The target is an S24 family peptidase from Rhodocytophaga: MKANLIYSDEQVIFITNDTAMMPQLMPGSMLAGQYIETYSWTSQCNGVYAIILDSGLVLIRRIKENELLNKGLLKLHSDNPSHEPQTIMADDIHSMYSIDEILKQAVI

The starting antibody Fv, its heavy (HC) and light (LC) chains each numbered sequentially: VH: EVKLVESGGGLVQPGGSRKLSCAASGFTFSDYNMAWVRQAPGKGPEWVAFINWDGSLKYYADTVTGRFTISRENAKNTLYLEMSSLRSEDTAMYYCARDLSRIKLYLGIAYWGQGTSVTVSS VL: DVVMTQTPLSLPVSLGDQASISCRSSQSFEEEYASRIIHWYLQKPGQSPKLLIYKLSNRFSGVPDRFSGSGSGTDFTLKISRVEAEDLGVYFCSQSLFLYQTFGGGTKLEIK

Predicted structure:
């Protein structure tokens, strides 16, 4: 997953490159993400998010229950049932964006 | 050299109040998360409160929630802990603590002050 | 809350001995990164704790290479290859959980 930065009131455009959010988001889809302030990380749930790790890896995933505060963990869910949930550590998170809209939906 | 110097401890009666201060030097104070950690005699440390670099996020141990308030004045390089409704189980050495990492929302304590003692006794 | 349990409570040694201190977390971390939340501190008498090992196995600045940390899952170990007089004191393990840390009860390293 790559992020292309276009600053417009802290909005960032993401391009999906994996199958984790299929069938809703095909690889190559363009998404608009809104920056999430760090004090709001623990309240994020029931949505699709771009999570940028310190390694530079970008994950586009769903958060169902946010365990950051209680366990220091963030469980990332995929809409594609063939993808297993992925757990990341709070220490590895660089930034979060909420996905506000699909700008361009890719087709196979 | 990172230096953290606590003050404001002492003897207090149950139900009383205290305000602890921590003077920080040797680093850019506004870049770091800070915490208060206490240690009762003969016991391991117990985390008490967290505050991020700009003070926008605060978090407290269940044992002190509603009674203690962490705050910081970045312009004065000072961390505070306001304690109220003190109980005998609050008796401990209180340490000011600085996080390991700059501007990272994750607590991993690297530096501890010398401590200031709070004794709650009737 | 996550509880850190240290053993032994007291560890008598002779100078030059190897020493091994164990710490167990009540929460298991299965991922490779989960063990990176483990830190070790040394507290000498009358002093505050000092960081020794951070993120499982990294020595903090000024810490000699005779100290090493390791572990996985729930079980973590601090080893001292050759104990020196300056190593005596109480050792604490800890676990970072986002906005807070939990600490063990301590292991006193002392002369036989």
């Amino acid at each position: 997953m790559k992020a292309n930065l276009i600053y417009s009131d802290e909005q960032v455009i993401f391009i999906t490159n994996d199958t984790a959010m299929m069938p809703q988001l095909m690889p190559g889809s363009m998404l608009a993400g809104q920056y999430i302030e760090t004090y709001s990380w623990t309240s994020q749930c029931n949505g699709v998010y771009a999570i940028i790790l310190d390694s530079g890896l970008v994950l586009i995933r769903r958060i169902k229950e946010n365990e950051l505060l209680n366990k220091g963990l963030l469980k990332l869910h995929s809409d594609n049932p063939s993808h297993e949930p992925q757990t990341i550590m709070a220490d590895d998170i660089h930034s979060m964006y909420s996905i506000d809209e699909i700008l361009k939906q890719a087709v196979i | 050299e990172v230096k953290l110097v606590e003050s404001g401890g002492g003897l207090v009666q149950p139900g009383g109040s205290r305000k602890l201060s921590c003077a920080a030097s040797g680093f850019t104070f506004s870049d770091y998360n800070m915490a208060w950690v206490r240690q009762a005699p003969g016991k391991g440390p117990e985390w008490v409160a967290f505050i991020n670099w700009d003070g926008s996020l605060k978090y407290y141990a269940d044992t002190v929630t509603g009674r203690f308030t962490i705050s910081r004045e970045n312009a004065k390089n000072t961390l505070y802990l306001e304690m109220s409704s003190l109980r005998s189980e609050d008796t401990a050495m209180y340490y000011c603590a600085r996080d390991l990492s700059r501007i990272k929302l994750y607590l991993g304590i690297a530096y501890w002050g010398q401590g200031t003692s709070v004794t709650v006794s009737s | 809350d996550v509880v850190m349990t240290q053993t032994p409570l007291s560890l008598p040694v002779s100078l030059g001995d190897q020493a091994s201190i164990s710490c167990r977390s009540s929460q298991s971390f299965e991922e490779e990164y989960a063990s990176r939340i483990i830190h070790w501190y040394l507290q000498k008498p009358g002093q505050s704790p000092k960081l020794l090992i951070y993120k499982l196995s990294n020595r903090f600045s000024g810490v000699p290479d005779r100290f090493s940390g390791s572990g996985s899952g729930t079980d973590f170990t601090l080893k001292i290859s050759r104990v020196e007089a300056e190593d005596l004191g109480v050792y604490f393990c800890s676990q970072s959980l986002f906005l807070y840390q939990t600490f063990g009860g301590g292991t006193k390293l002392e002369i036989k």

Every structure and outcome here is a computed prediction, with no measurement behind it.

HC Y106, in CDR-H3, rests against target A90 and D91. If the HC Y106→F mutant were built, would it outbind the starting design?

Prediction: Probably not; it would fall short. Only a hydroxyl is removed, but no reliable pose emerges to explain why that matters.

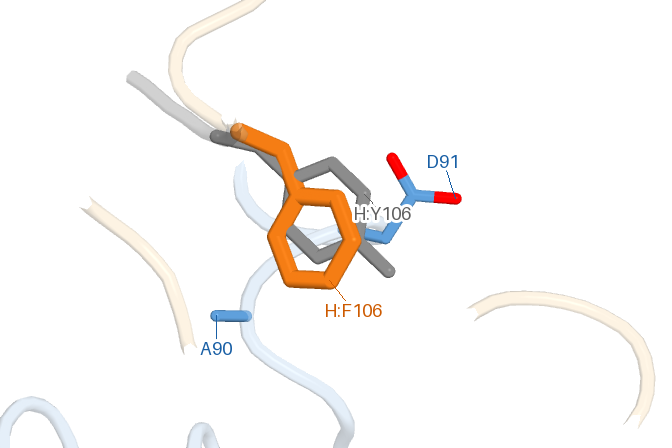
HC Y106→F beside target A90 and D91, with old side chains gray, new ones orange and target residues blue. Each close-up shows one of several predicted models, with close polar atoms joined by dashes; some don't hold up in repeat predictions, and the text doesn't count them.

HC G108, also in CDR-H3, makes no lasting contact. Does HC G108→F help or harm binding?

Prediction: It harms it greatly. The complex cannot be modelled confidently; perhaps the loop, with its present neighbors, has no room for a ring.

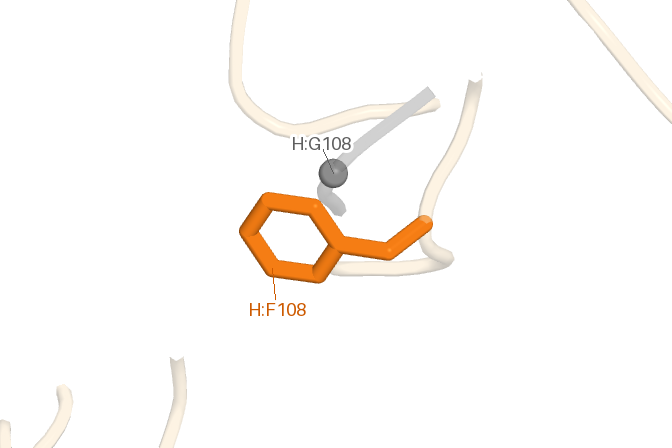
HC G108→F, with no target residue close enough to draw.

LC I37 in CDR-L1 grazes target M89, while LC F98 in CDR-L3 lies against target T42, L68 and A90. Would we regret ordering LC I37→L with LC F98→G?

Prediction: Probably; binding gets worse. With two substitutions and no dependable pose, we cannot divide the blame.

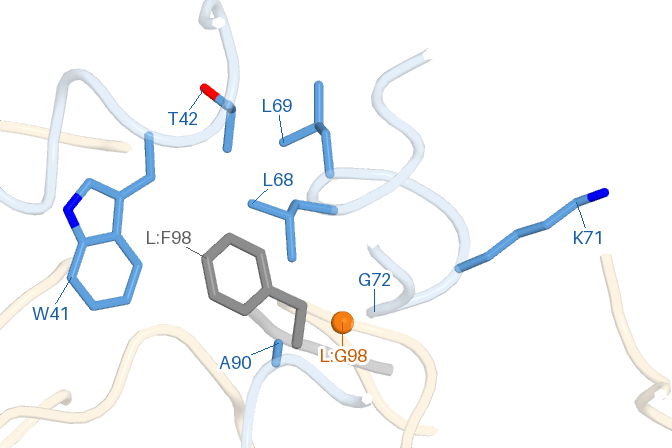
LC F98→G near target T42, L68 and A90.

HC S56 in CDR-H2 meets target Y39, and LC L97, next to LC F98, skims target L69, K71 and G72. Is the combination of HC S56→G, LC L97→S and LC F98→G an upgrade?

Prediction: Yes, and it becomes the working design. The pose shifts. Both glycines touch the target only lightly, but LC S97 forms a backbone-to-backbone hydrogen bond with target G72. HC Y59 gains a hydrogen bond to target N70, HC L105 reaches target L68 and LC E32 meets target M89, while HC Y106 leaves target A90. Smaller side chains may let CDR-L3 settle against the target's backbone, though no single substitution can claim the gain.

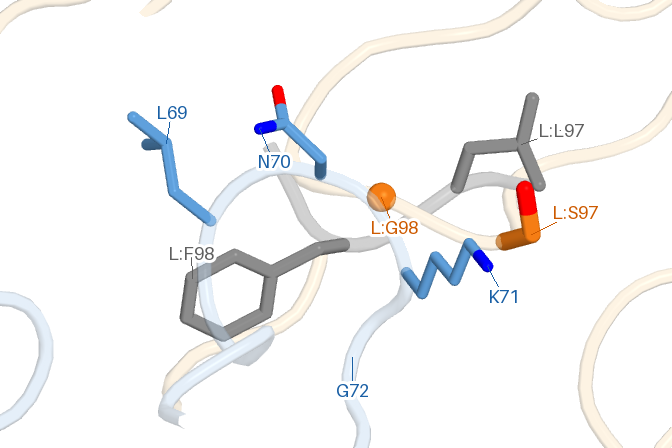
LC F98→G and LC L97→S near target L69 through G72, with the old binder overlaid on the new pose.

HC Y59, in CDR-H2, now touches target L69 and hydrogen-bonds to target N70. Does HC Y59→V bring stronger binding?

Prediction: No; it matches the working design, which we keep. Valine preserves the nonpolar contact and loses the hydrogen bond, suggesting that this bond adds little.

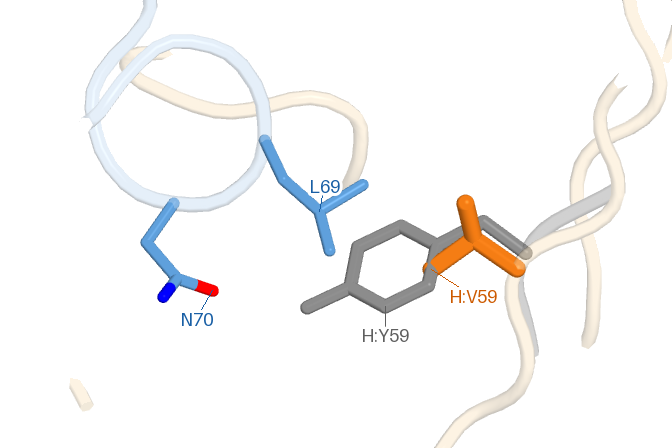
HC Y59→V beside target L69 and N70.

LC I37 has no persistent contact in this pose. With LC I37→L alone, does the antibody bind more tightly?

Prediction: No; binding is weaker. Leucine reaches target M89, but LC E32 loses that contact, HC L105 leaves target L68, and LC Y33 trades its hydrogen bond to the target's K71 backbone for one at T87. Moving a side-chain branch seems to unsettle better contacts nearby.

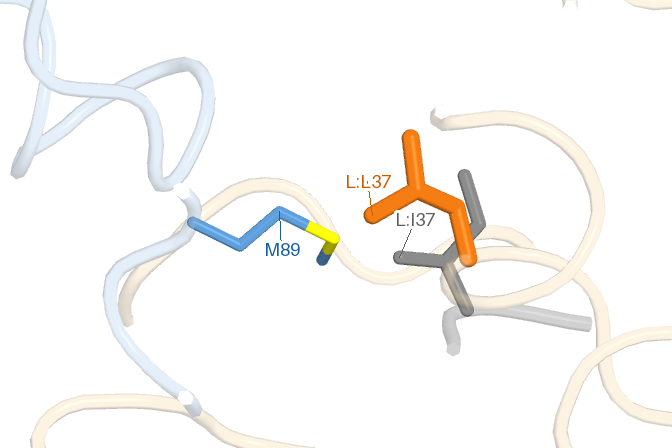
LC I37→L beside target M89.

In CDR-H3, HC I103 has no steady partner, and HC Y106 leans on target D91. Would a mutant with HC I103→R and HC Y106→G beat the working design?

Prediction: Most likely, yes, and both are carried forward. Neither new residue holds a contact, and HC K104 loses its packing against target D91, so the contacts do not explain the gain. Added positive charge near an acidic surface, or a freer loop, might contribute.

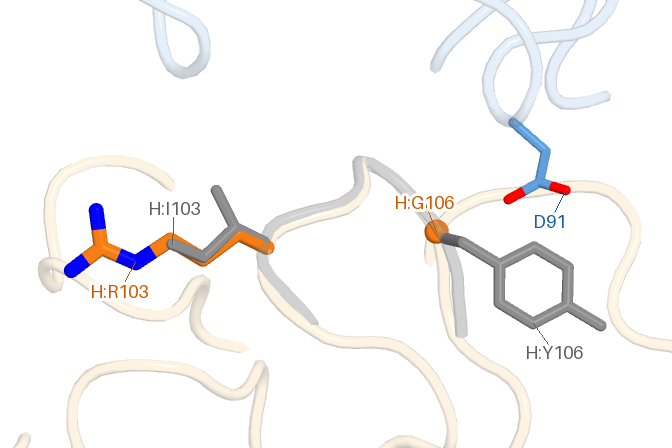
HC Y106→G and HC I103→R, with target D91.

HC N52, in CDR-H2, only brushes target Y39. Plainly, does HC N52→L help or harm?

Prediction: It helps greatly, and joins the working design. Leucine nestles against target T38 and Y39, and HC K104 regains its packing with target D91. A nonpolar side chain probably suits the threonine methyl and tyrosine ring of this helix better than an amide, which is costly to take out of water.

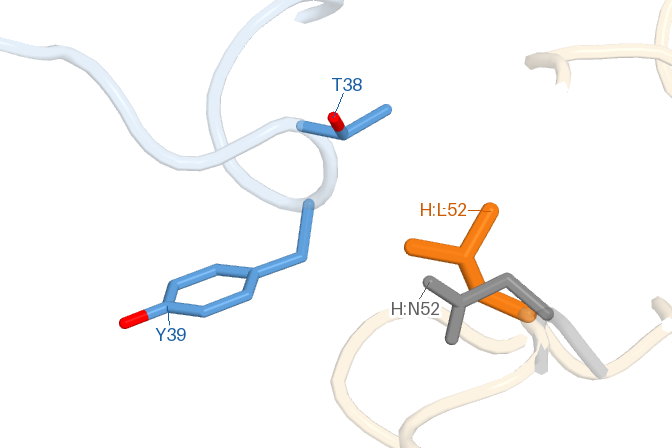
HC N52→L beside target T38 and Y39.

HC L57 touches target Y39, HC Y59 engages target L69 and N70, and HC L105 sits among target T38, W41 and L68. Would we regret ordering HC L57→E, HC Y59→F and HC L105→Y together?

Prediction: Probably; binding gets much worse. No trustworthy pose results. Charge in place of one leucine and bulk in place of the other could each spoil a nonpolar fit.

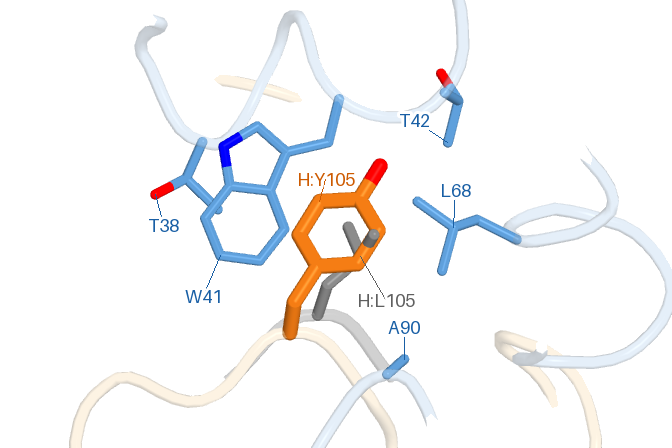
HC L105→Y near target T38, W41 and L68.

Neither HC G108 nor LC S35, in CDR-L1, holds onto the target. Is HC G108→F with LC S35→K an upgrade?

Prediction: No, it is a sideways move, and is not kept. Neither newcomer makes steady contact, and LC E32 leaves target M89. The phenylalanine that was so costly earlier is tolerated here, so its effect apparently depends on the surrounding sequence.

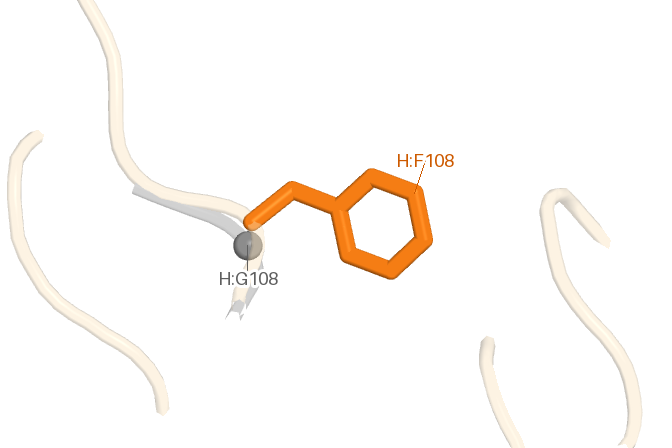
HC G108→F, with no target residue in drawing range.

HC D54 in CDR-H2 lies near the like-charged target E37, HC Y59 meets target L69 and N70, and LC S97 engages target K71 and G72. Do HC D54→E, HC Y59→K and LC S97→D strengthen binding?

Prediction: No, it weakens sharply. HC E54 and HC K59 hydrogen-bond to the target backbone at Y39 and L69 respectively, but the like charges remain close. The backbone bonds from LC 97 to target G72 and from LC L99 to target L69 vanish, as does the salt bridge from LC R36 to target D91. Those losses plausibly outweigh the gains.

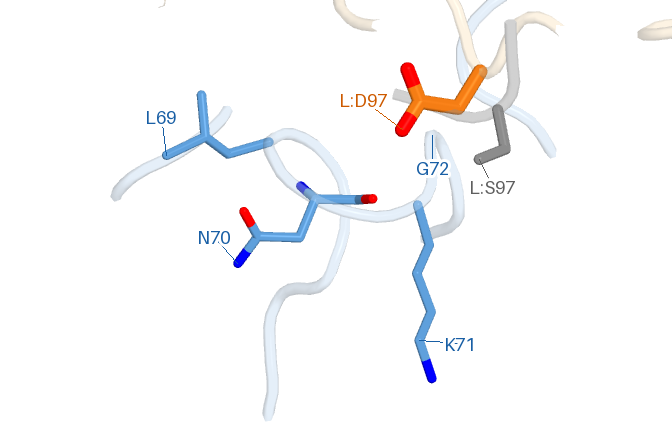
LC S97→D near target L69 through G72.

HC G56 grazes target Y39, while LC Y33 in CDR-L1 touches target L73 and hydrogen-bonds to the backbone of target K71. Does the mutant with HC G56→S and LC Y33→F bind more tightly?

Prediction: No; binding is weaker. Serine contacts target Y39, and phenylalanine lies against target L73 and M89 but cannot make the hydrogen bond. The missing hydroxyl may be the cost, though the serine could share the blame.

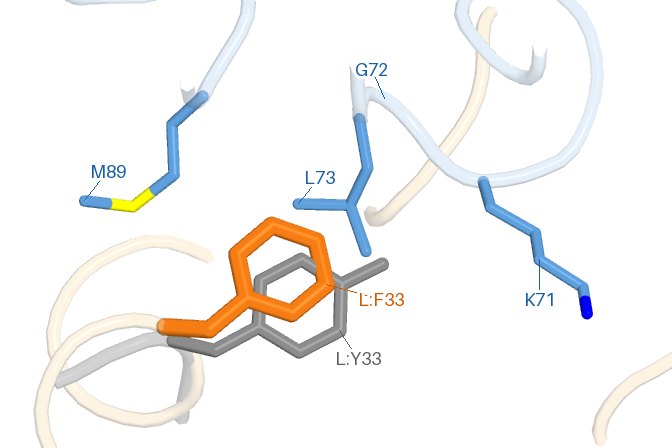
LC Y33→F near target K71, L73 and M89.

LC R36, in CDR-L1, rests on target M89 and forms salt bridges with target D91 and D92. HC G56 still skims target Y39, and LC S97 bonds to target G72. Would HC G56→T, LC R36→K and LC S97→L together beat the working design?

Prediction: Probably not; they would fall far short. Threonine meets target Y39, lysine loses the bridge to target D91, and leucine contacts target L73 without the backbone bond. Lysine's single amine probably cannot span two carboxylates as arginine's broad guanidinium does.

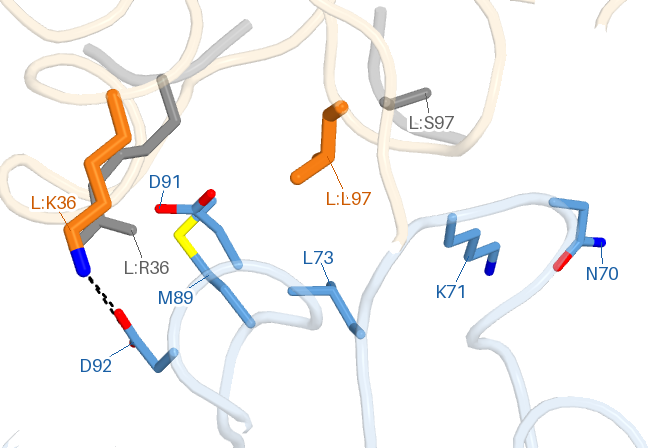
LC R36→K and LC S97→L near target K71, L73, M89, D91 and D92.

HC L57 lies on target Y39, and LC R36 holds both of those aspartates. Does pairing HC L57→M with LC R36→I help or harm?

Prediction: It harms binding severely. There is no convincing pose to inspect, but isoleucine cannot form salt bridges, making it the likelier culprit.

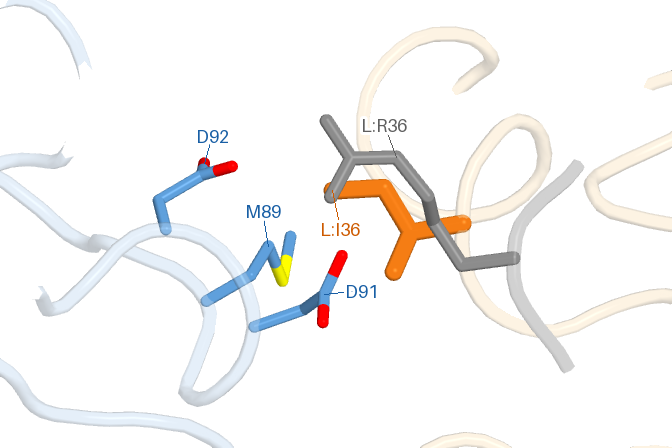
LC R36→I near target M89, D91 and D92.

HC W53, in CDR-H2, presses on target T38, and LC S97 adjoins target K71 and G72. Would we regret ordering HC W53→L with LC S97→D?

Prediction: Probably; binding is far worse. The pose is uncertain. Leucine offers less surface than tryptophan, and aspartate at LC 97 now appears in two poor mutants, though never alone.

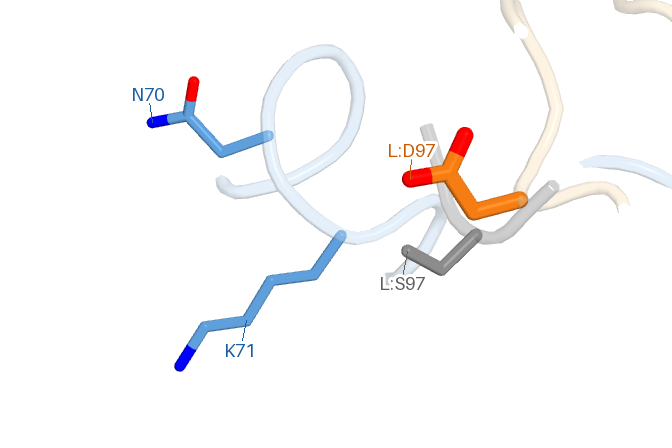
LC S97→D beside target N70 and K71.

HC L52 covers target T38 and Y39, LC R36 pairs with target D91 and D92, and LC S97 bonds to target G72. Do HC L52→N, LC R36→K and LC S97→L amount to an upgrade?

Prediction: No, a steep downgrade. Asparagine scarcely reaches target Y39, and both the bridge to target D91 and the bond to target G72 disappear. Weakening three patches at once probably explains the size of the loss.

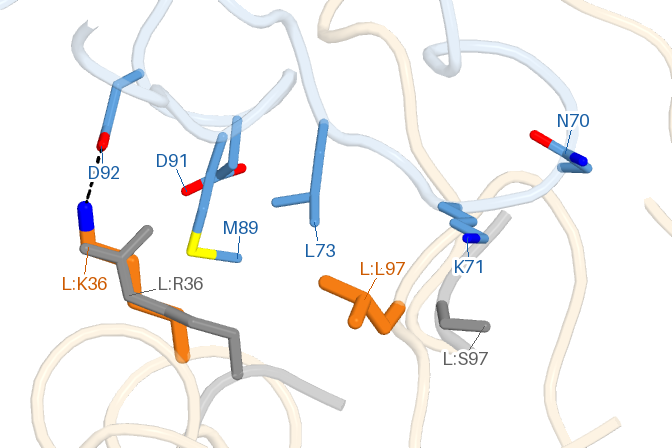
LC R36→K and LC S97→L with target K71, L73, M89, D91 and D92.

HC G56 brushes target Y39, LC S97 engages target K71 and G72, and LC G98 skims target L68 through G72. Does restoring the original residues with HC G56→S, LC S97→L and LC G98→F bring stronger binding?

Prediction: No, it weakens greatly. Serine meets target Y39 and phenylalanine spreads across target T42, L68, L69, G72 and A90. Yet the backbone bond to target G72 goes, and HC L52 loses target Y39. The extra bulk seems to cost a better fit elsewhere.

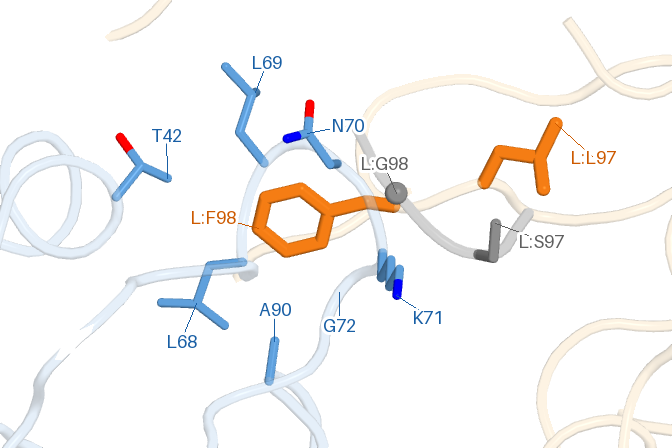
LC G98→F and LC S97→L near target T42, L68 through G72, and A90.

The best design, predicted to bind far better than the start, carries HC N52→L, S56→G, I103→R and Y106→G, with LC L97→S and F98→G: VH: EVKLVESGGGLVQPGGSRKLSCAASGFTFSDYNMAWVRQAPGKGPEWVAFILWDGGLKYYADTVTGRFTISRENAKNTLYLEMSSLRSEDTAMYYCARDLSRRKLGLGIAYWGQGTSVTVSS VL: DVVMTQTPLSLPVSLGDQASISCRSSQSFEEEYASRIIHWYLQKPGQSPKLLIYKLSNRFSGVPDRFSGSGSGTDFTLKISRVEAEDLGVYFCSQSSGLYQTFGGGTKLEIK

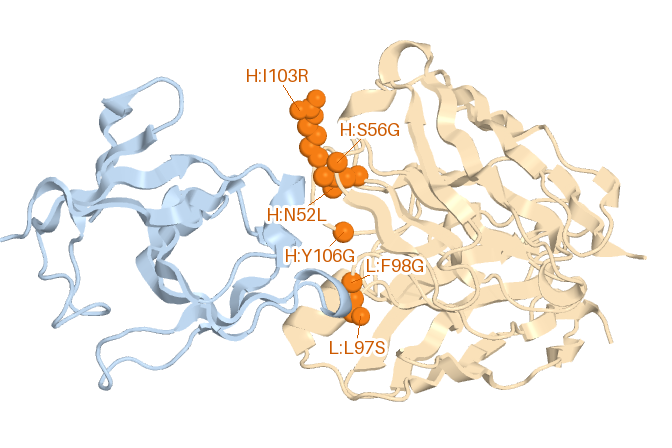
The final complex, with the target pale blue, the antibody pale orange and changed side chains as orange spheres.

What, then, does this target want? The predictions favor nonpolar side chains against target T38, Y39 and W41: most clearly leucine at HC 52, alongside HC W53, L57 and L105. They favor positive charge facing the aspartates, with LC R36 spanning target D91 and D92; the modelled salt bridges from LC K55 to target D91 and HC K104 to target D54 remain untested by substitution. Along target L69 through G72, they favor hydrogen bonds to the backbone, supplied by LC Y33 and a slim CDR-L3 containing S97 and G98, together with glycine at HC 56 across the interface. HC 59 tolerates valine.

They disfavor leucine at LC 37 and, judging from combined substitutions, bulk at LC 97 and 98, aspartate at LC 97, and replacing LC R36. A side chain that touches more of the target is favored only when the surrounding fit survives.